The target was an SRPBCC family protein from Actinomycetota, possibly a single domain of it. Its site was a largely hydrophobic helical stretch with a histidine at one end and two arginines at the other, bordered by nonpolar strand and loop residues.

Target sequence: MSRITVSIDIDAPRQRVWDEIAVLESHVEWMADAERIDFLTESRSGVGTRMEVLTVVGPLKTTDVMEFTAWDPPERMAIRHQGIVTGVGEFRLTELDGARTRFTWDEELTFPWHLGGAVTATFAAPVLRRIWMRNLKKLRARF

Starting design, a 90-residue minibinder: SLEELERIYEEFGEPTRRAAERLKEVAPGEELLPDLEAFANLDYDYEYDEDDPDPDEPFYDVVEDFFLYYVYFAQVLYDYEQEEKKKAQQ

Predicted structure:
């Protein structure tokens, strides 16, 4: 299991940032590795919303199933996901002041034994931090 | 950090090469050839750009790609082995 946390400060009020990330379909616009999102439920937001995400990172192409386990506007959403790796993830929004927001992306990942398990999970962290930080910079640029 | 990425490069180099060689032996078809050629041509010898805000960024990109090829080849090999087990059980 590897825990990865990245954050970025956005020059926008928390509600404005929430309104952007709450439109789950728009995640493909700033997450370079999220190629396609297909909803498995009628709902498009909130706890219990499930979606299939086609993830493409370099040569790696995989489909993950994600289910939202928390939805606390305007500050928090969380998922459980399964695919090549399994884990839980969370987006948190913290007010820095009335005009700025800290976006935190926190994940716990478990790598299967055939991918090296805990050893691979340990070395995945700096790689994934780089990839996710690039995504967060794209998100920030939308404000 | 750079130190962590250098450790990844050193730790996964030989296992990645072994996975790629194994895939060459058992590849299910031509679908994997472009990926195997891309990995074989992965170039550590990147162009340094002094005007780049992070001049070590090309090195980080190579290490990142190397790690991603490891995960990719390991998963493809695993999937192939699972398919072979399934056929053997029929």

The binder began with helix 1 against target F123 and P126, and helix 3 spanning the site from target R130 and R134 to H114. All structures and binding outcomes were computed, not measured.

Candidate 1 made Y60F and L68F in helix 3, where Y60 had rested on target R130 and L68 on target V57. For this pair, predicted binding was about steady. F60 kept the R130 contact, F68 added target L60, V127 and I131, and binder D61 gained a salt bridge to target R134. The contacts did not explain why the extra packing brought no clear benefit. The starting design stayed as the parent, the best design so far.

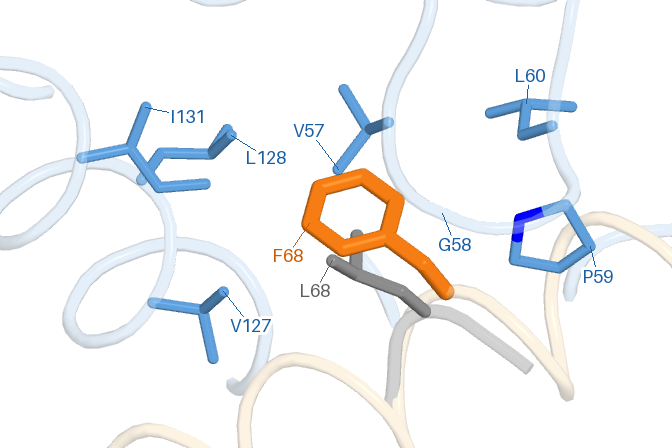
L68F near target V57, L60, V127 and I131, with the old side chain gray, the new one orange and target residues blue. Here and below, any dashes link polar atoms that lie close in one sampled model; a bond that most other predictions lack is treated as absent in the text.

Candidate 2 combined E11D in helix 1 with Y60R and F67L in helix 3. On the target, E11 had touched F123, Y60 had touched R130, and F67 had covered T120, A124 and V127. With these swaps made, the binder was expected to bind worse than the parent. No reliable pose emerged. Leucine may have underfilled the space left by the ring, or R60 may have repelled target R130.

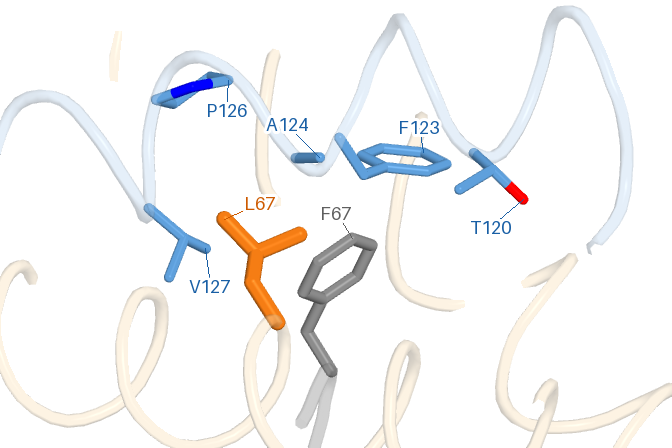
F67L beside target T120, F123, A124 and V127.

Candidate 3 carried E64D and F67Y. E64 had lain across target V127 and I131 while pairing with R130 and R134, and F67 had sat on target T120, A124 and V127. Binding was examined, and the computed result was a loss relative to the parent. The binder's placement was uncertain. Aspartate perhaps lacked the reach of glutamate, and a tyrosine hydroxyl could have been costly to bury.

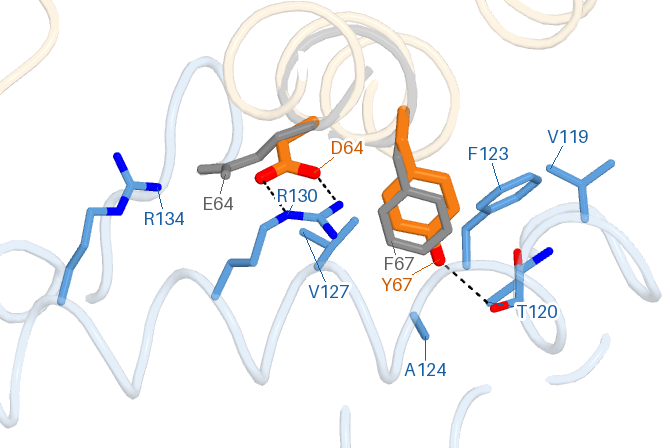
F67Y and E64D with target T120, A124, V127, R130 and R134.

Candidate 4 made F12Q, L68A and Y78K, at residues that had contacted target F123, V57 and H114, respectively. The modelled complex was likely looser than the parent's. It gave no trustworthy contacts, but each swap removed a ring or nonpolar bulk, so reduced hydrophobic burial was a plausible cause.

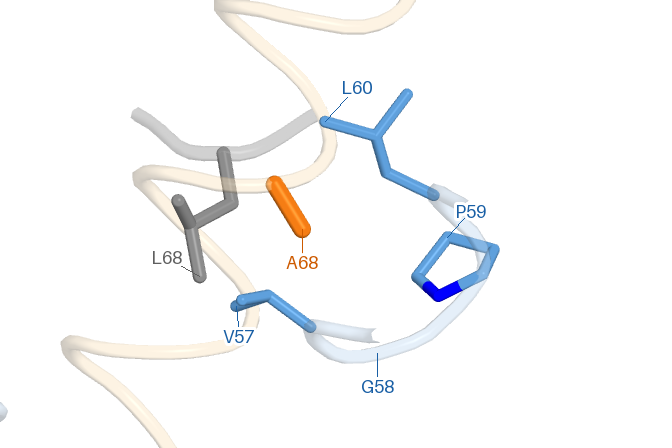
L68A next to target V57, P59 and L60.

Candidate 5 paired Y60F with E64Y. Both old residues had met target R130, and E64 had also reached target V127, I131 and R134. For these swaps, predicted binding was lower, and the pose was unresolved. Y60F had been tolerated in candidate 1, which cast suspicion, without proof, on a rigid ring replacing the flexible chain at binder position 64.

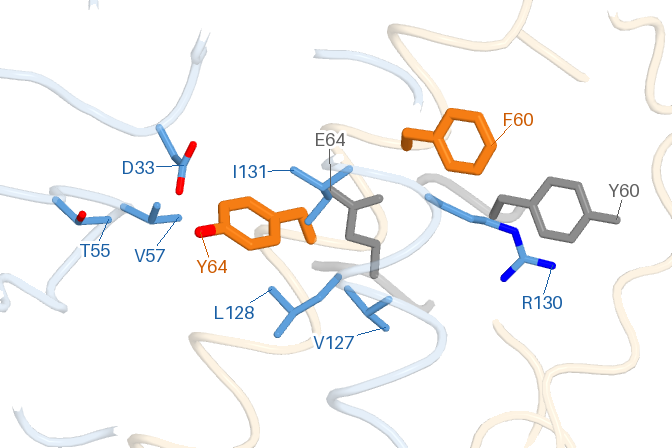
E64Y and Y60F among target V57, V127, R130 and I131.

Candidate 6 brought E57D, Y69F and Y72H into helix 3. E57 had formed a salt bridge with target R130, Y69 had leaned on target P59, and Y72 on target P59 and L60. Once so changed, the binder was predicted to bind worse. It could not be placed reliably. A shorter acid may have strained the salt bridge, or the smaller, more polar histidine may have covered the proline and leucine poorly.

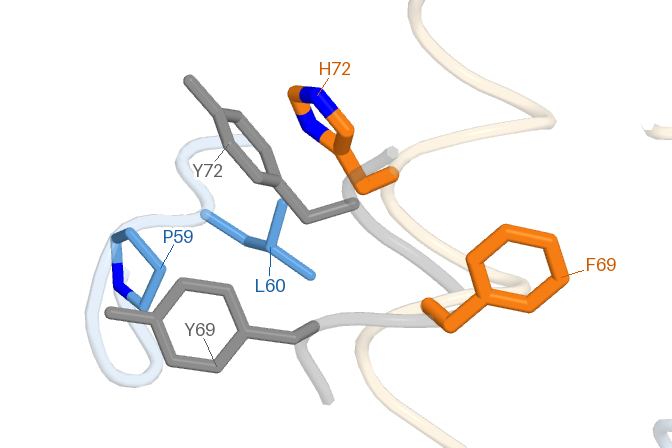
Y72H and Y69F beside target P59 and L60.

Candidate 7 made R7V in helix 1 and Y69M in helix 3. R7 had only grazed target F123, while Y69 had lain against target P59. The binding calculation returned a loss relative to the parent, with no dependable geometry. Aromatic rings often stack well on proline, so losing one may have mattered, as may valine's weak preference for helices.

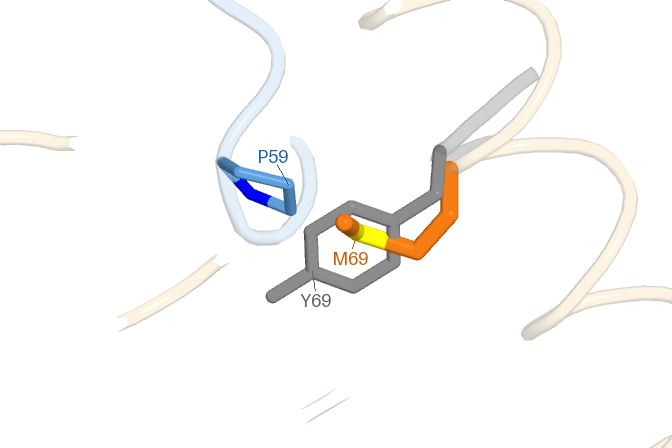
Y69M with target P59.

Candidate 8 joined E11F to Y60F and L68F. The old residues had touched target F123, R130 and V57, in that order. The modelled complex was likely tighter than the parent's, and this candidate became the parent.

In a shifted pose, F11 spread over target V119, T120 and F123, F60 met target V127 and R130, and F68 met target V57 and I131. Binder F12 gained target A124, while binder F67 traded target T120 for F111. Only E11F separated this design from candidate 1, so it accounted for the gain in this background. A ring probably buried that mostly nonpolar patch better than a charged glutamate could.

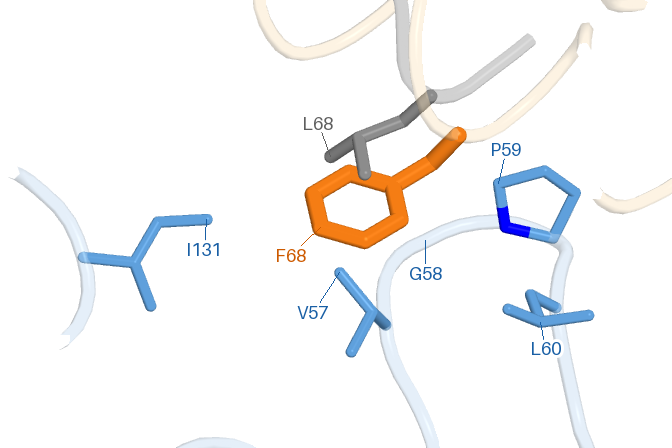
L68F with target V57, P59, L60 and I131.

Candidate 9 made I8V and F12L in helix 1. I8 had touched target P126, and F12 had covered target T120, F123 and A124. For this pair, predicted binding was far lower. V8 had no lasting contact, L12 kept only F123, and neighbouring binder F11 lost target V119 and T120. The smaller side chains apparently loosened the seating of helix 1, and new contacts along helix 3 did not compensate.

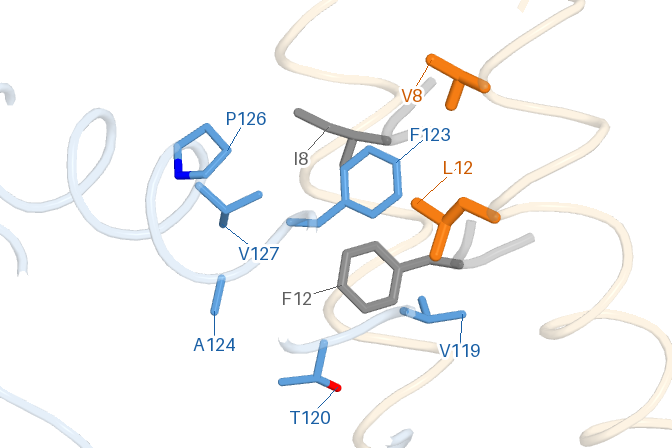
F12L and I8V facing target T120, F123, A124 and P126.

Candidate 10 carried F11N, Y72W and Q75V. F11 had covered target V119, T120 and F123, and Y72 target P59 and L60. Q75 had lain against target I84 and H114, hydrogen bonding to the histidine. With all three made, the binder was expected to bind far worse. No convincing pose was found. Lost helix 1 packing, crowding by tryptophan and valine's lack of a hydrogen-bonding side chain were all possible causes.

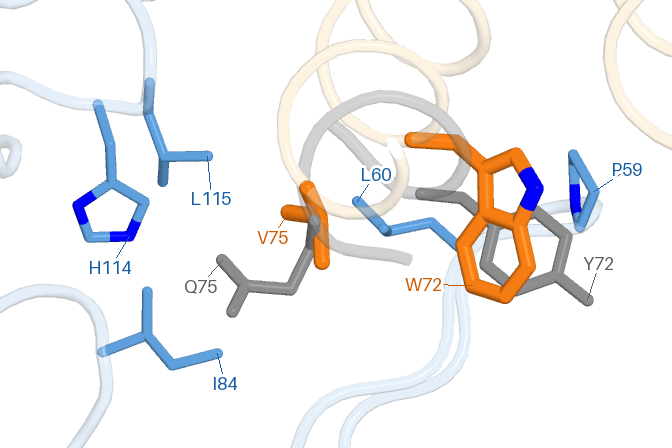
Q75V and Y72W near target P59, L60, I84 and H114.

Candidate 11 made D56E and E64K in helix 3. D56 had had no stable target contact, while E64 had rested on target V127 and I131 and paired with R134. Binding was examined, and the computed result was a gain over the parent, so both swaps were carried forward.

E56 reached target R130 in a salt bridge. K64 gave up the pairing with R134 but kept V127 and I131, presumably through its methylene groups. Binder D61 and F60 now engaged target R134, and binder F68 added target L60. Position 64 thus seemed to need a long flexible chain more than a negative charge, consistent with the aspartate and tyrosine results, though neither swap here was tested alone.

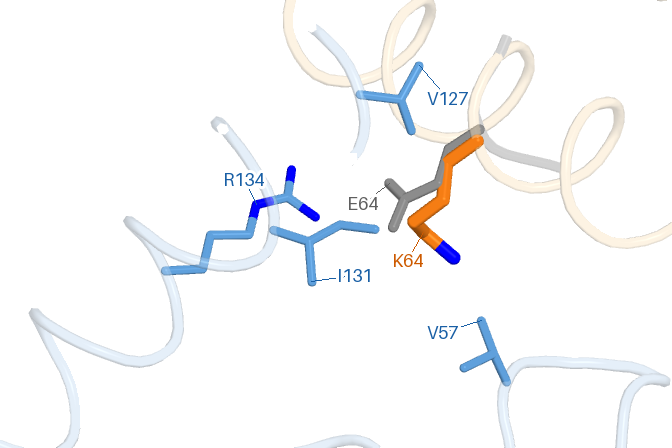
E64K with target V57, V127, I131 and R134.

Candidate 12 paired F11G with V63I. F11 had covered target V119, T120 and F123, and V63 in helix 3 had just brushed target V127. The modelled complex was likely far looser than the parent's. I63 still only brushed V127, and G11 scarcely reached V119 and F123. Binder E4, I8 and F12 lost target P126, V127 and T120, respectively. Glycine was the likelier culprit, since it removed the ring and tends to destabilize helices.

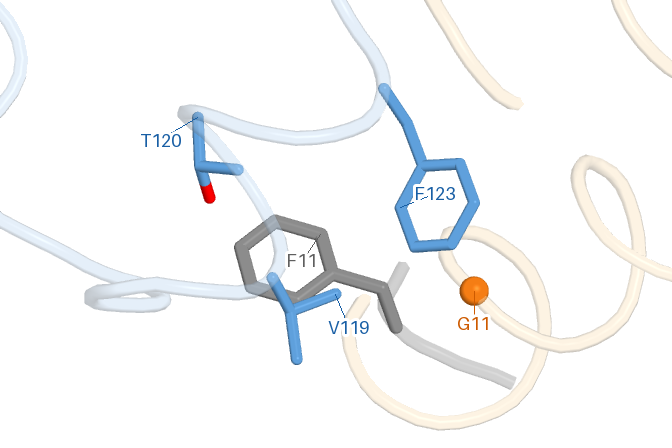
F11G opposite target V119, T120 and F123.

Candidate 13 made R7K and F12R. R7 had skimmed target F123, whereas F12 had sat on target T120, F123 and A124. For these swaps, predicted binding was far lower. The variant had no reliable pose of its own. R7K was a conservative change at the margin, so a charge inside the hydrophobic patch at binder position 12 seemed the more probable cause.

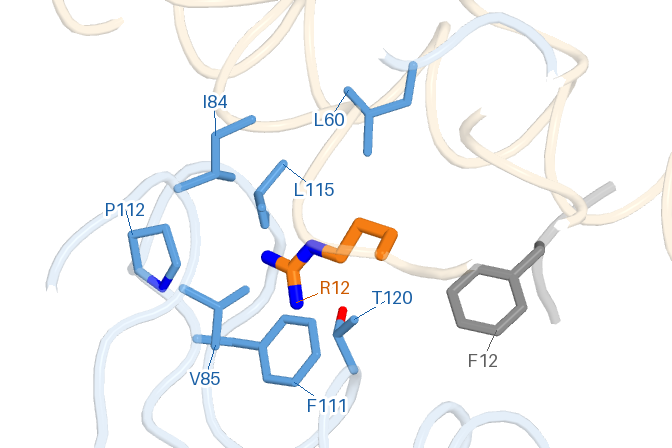
F12R, with the variant overlaid on the parent's pose, near target F111, L115 and T120.

Candidate 14 combined E6L in helix 1 with A74R in helix 3. E6 had made no persistent target contact, and A74 had only grazed target L115. With both made, the binder was predicted to bind better, and it became the parent.

R74 hydrogen bonded to the backbone of target H114. Binder Y70 gained a hydrogen bond to target T120, while binder V71 lost target I84. Arginine's length probably brought a donor to a carbonyl beyond the reach of a short side chain. L6 stayed off the interface, although an effect through helix stability could not be excluded.

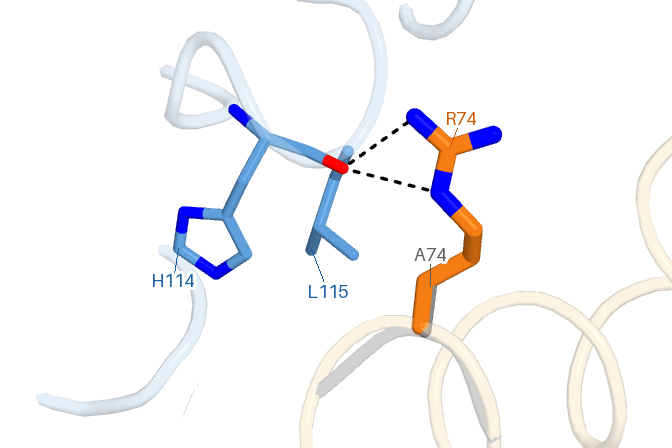
A74R beside target H114 and L115.

Candidate 15 made E57R and R74A. E57 had paired with target R130 and R134, and R74 had bonded to the target H114 backbone. The binding calculation returned a large loss relative to the parent. R57 hardly met R134, and A74 only skimmed H114 and L115. Binder Y70 lost its bond to target T120, though V71 regained target I84. Repulsion from the target's arginines and the missing hydrogen bonds could both have contributed.

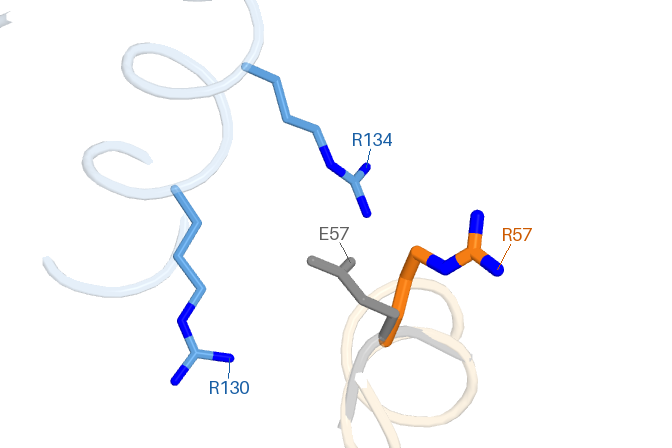
E57R with target R130 and R134.

Candidate 16 carried D35K in helix 2 and V71L in helix 3. D35 had touched target P59, and V71 target L60. The modelled complex was likely far looser than the parent's. K35 made no stable contact, and L71 met target L115 instead of L60. The pose shifted, bringing binder L23 and L36 onto target F123 and binder A40 onto target P126, while binder E4 and I8 lost their hold. The larger leucine may have levered the binder out of position, but the lost P59 contact could also have mattered.

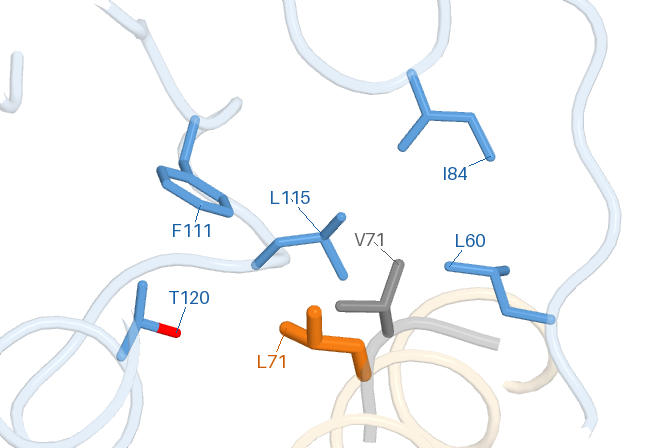
V71L among target L60, I84, F111 and L115.

Candidate 17 made D35K, L36F and V71L. In the parent, D35 and V71 had contacted target P59 and L60, and L36 in helix 2 had had no regular target partner. For this set, predicted binding was far lower. Neither K35 nor F36 held the target, and L71 lay on target F111 and L115. In the shifted pose, binder F39 took over target P126 and V127 from helix 1, and binder K64 paired with target D33. The added ring apparently could not offset the other two swaps.

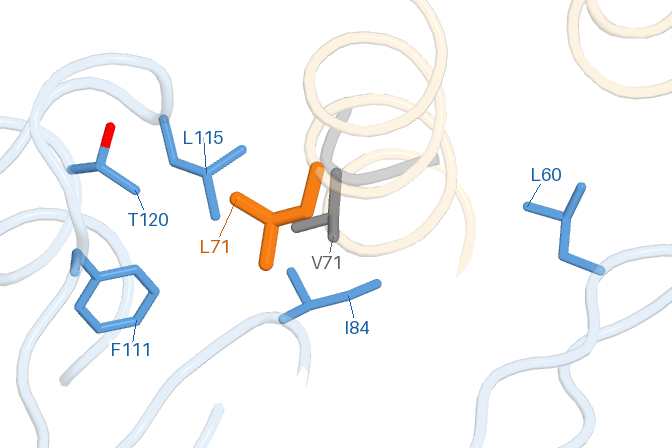
V71L with target L60, F111, L115 and T120.

The best design overall was candidate 14, predicted to bind far better than the start, with a confidently modelled interface. It carried E6L, E11F, D56E, Y60F, E64K, L68F and A74R.

Final sequence: SLEELLRIYEFFGEPTRRAAERLKEVAPGEELLPDLEAFANLDYDYEYDEDDPDPEEPFFDVVKDFFFYYVYFRQVLYDYEQEEKKKAQQ

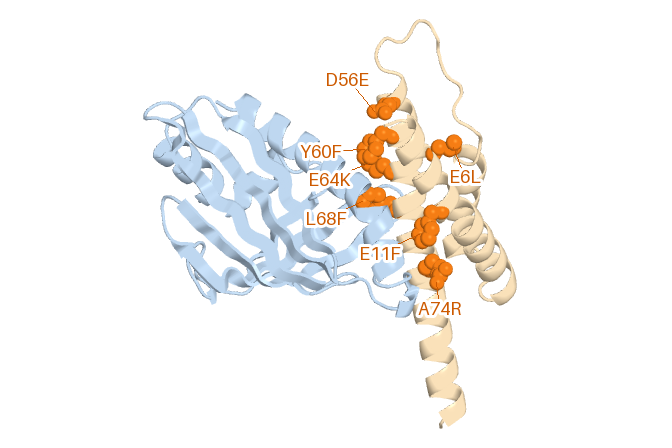
The whole final complex, with the target pale blue, the binder pale orange and side chains that differ from the start as orange spheres.

The predictions favored a broad hydrophobic centre with polar anchors at both ends. On binder helix 1, that meant phenylalanines at 11 and 12 over target V119, T120, F123 and A124, supported by I8 on target P126 and V127. F11 had the most direct evidence. On helix 3, binder F60, F67 and F68 extended the nonpolar surface, a long flexible chain at 64 covered target V127 and I131, and Y69, a compact V71 and Y72 lined target P59 and L60. At one end, binder acids at 56, 57 and 61 matched target R130 and R134. At the other, binder Y70, R74 and Q75 supplied hydrogen bonds around target H114 and L115, with Y78 resting on the histidine.

The predictions disfavored small or polar residues at binder 11 and 12, a positive charge at 57 or 60, a short or aromatic side chain at 64, replacement of F67, and leucine at 71 together with lysine at 35. These warnings came from combined swaps, so each applied more firmly to its combination than to any single position.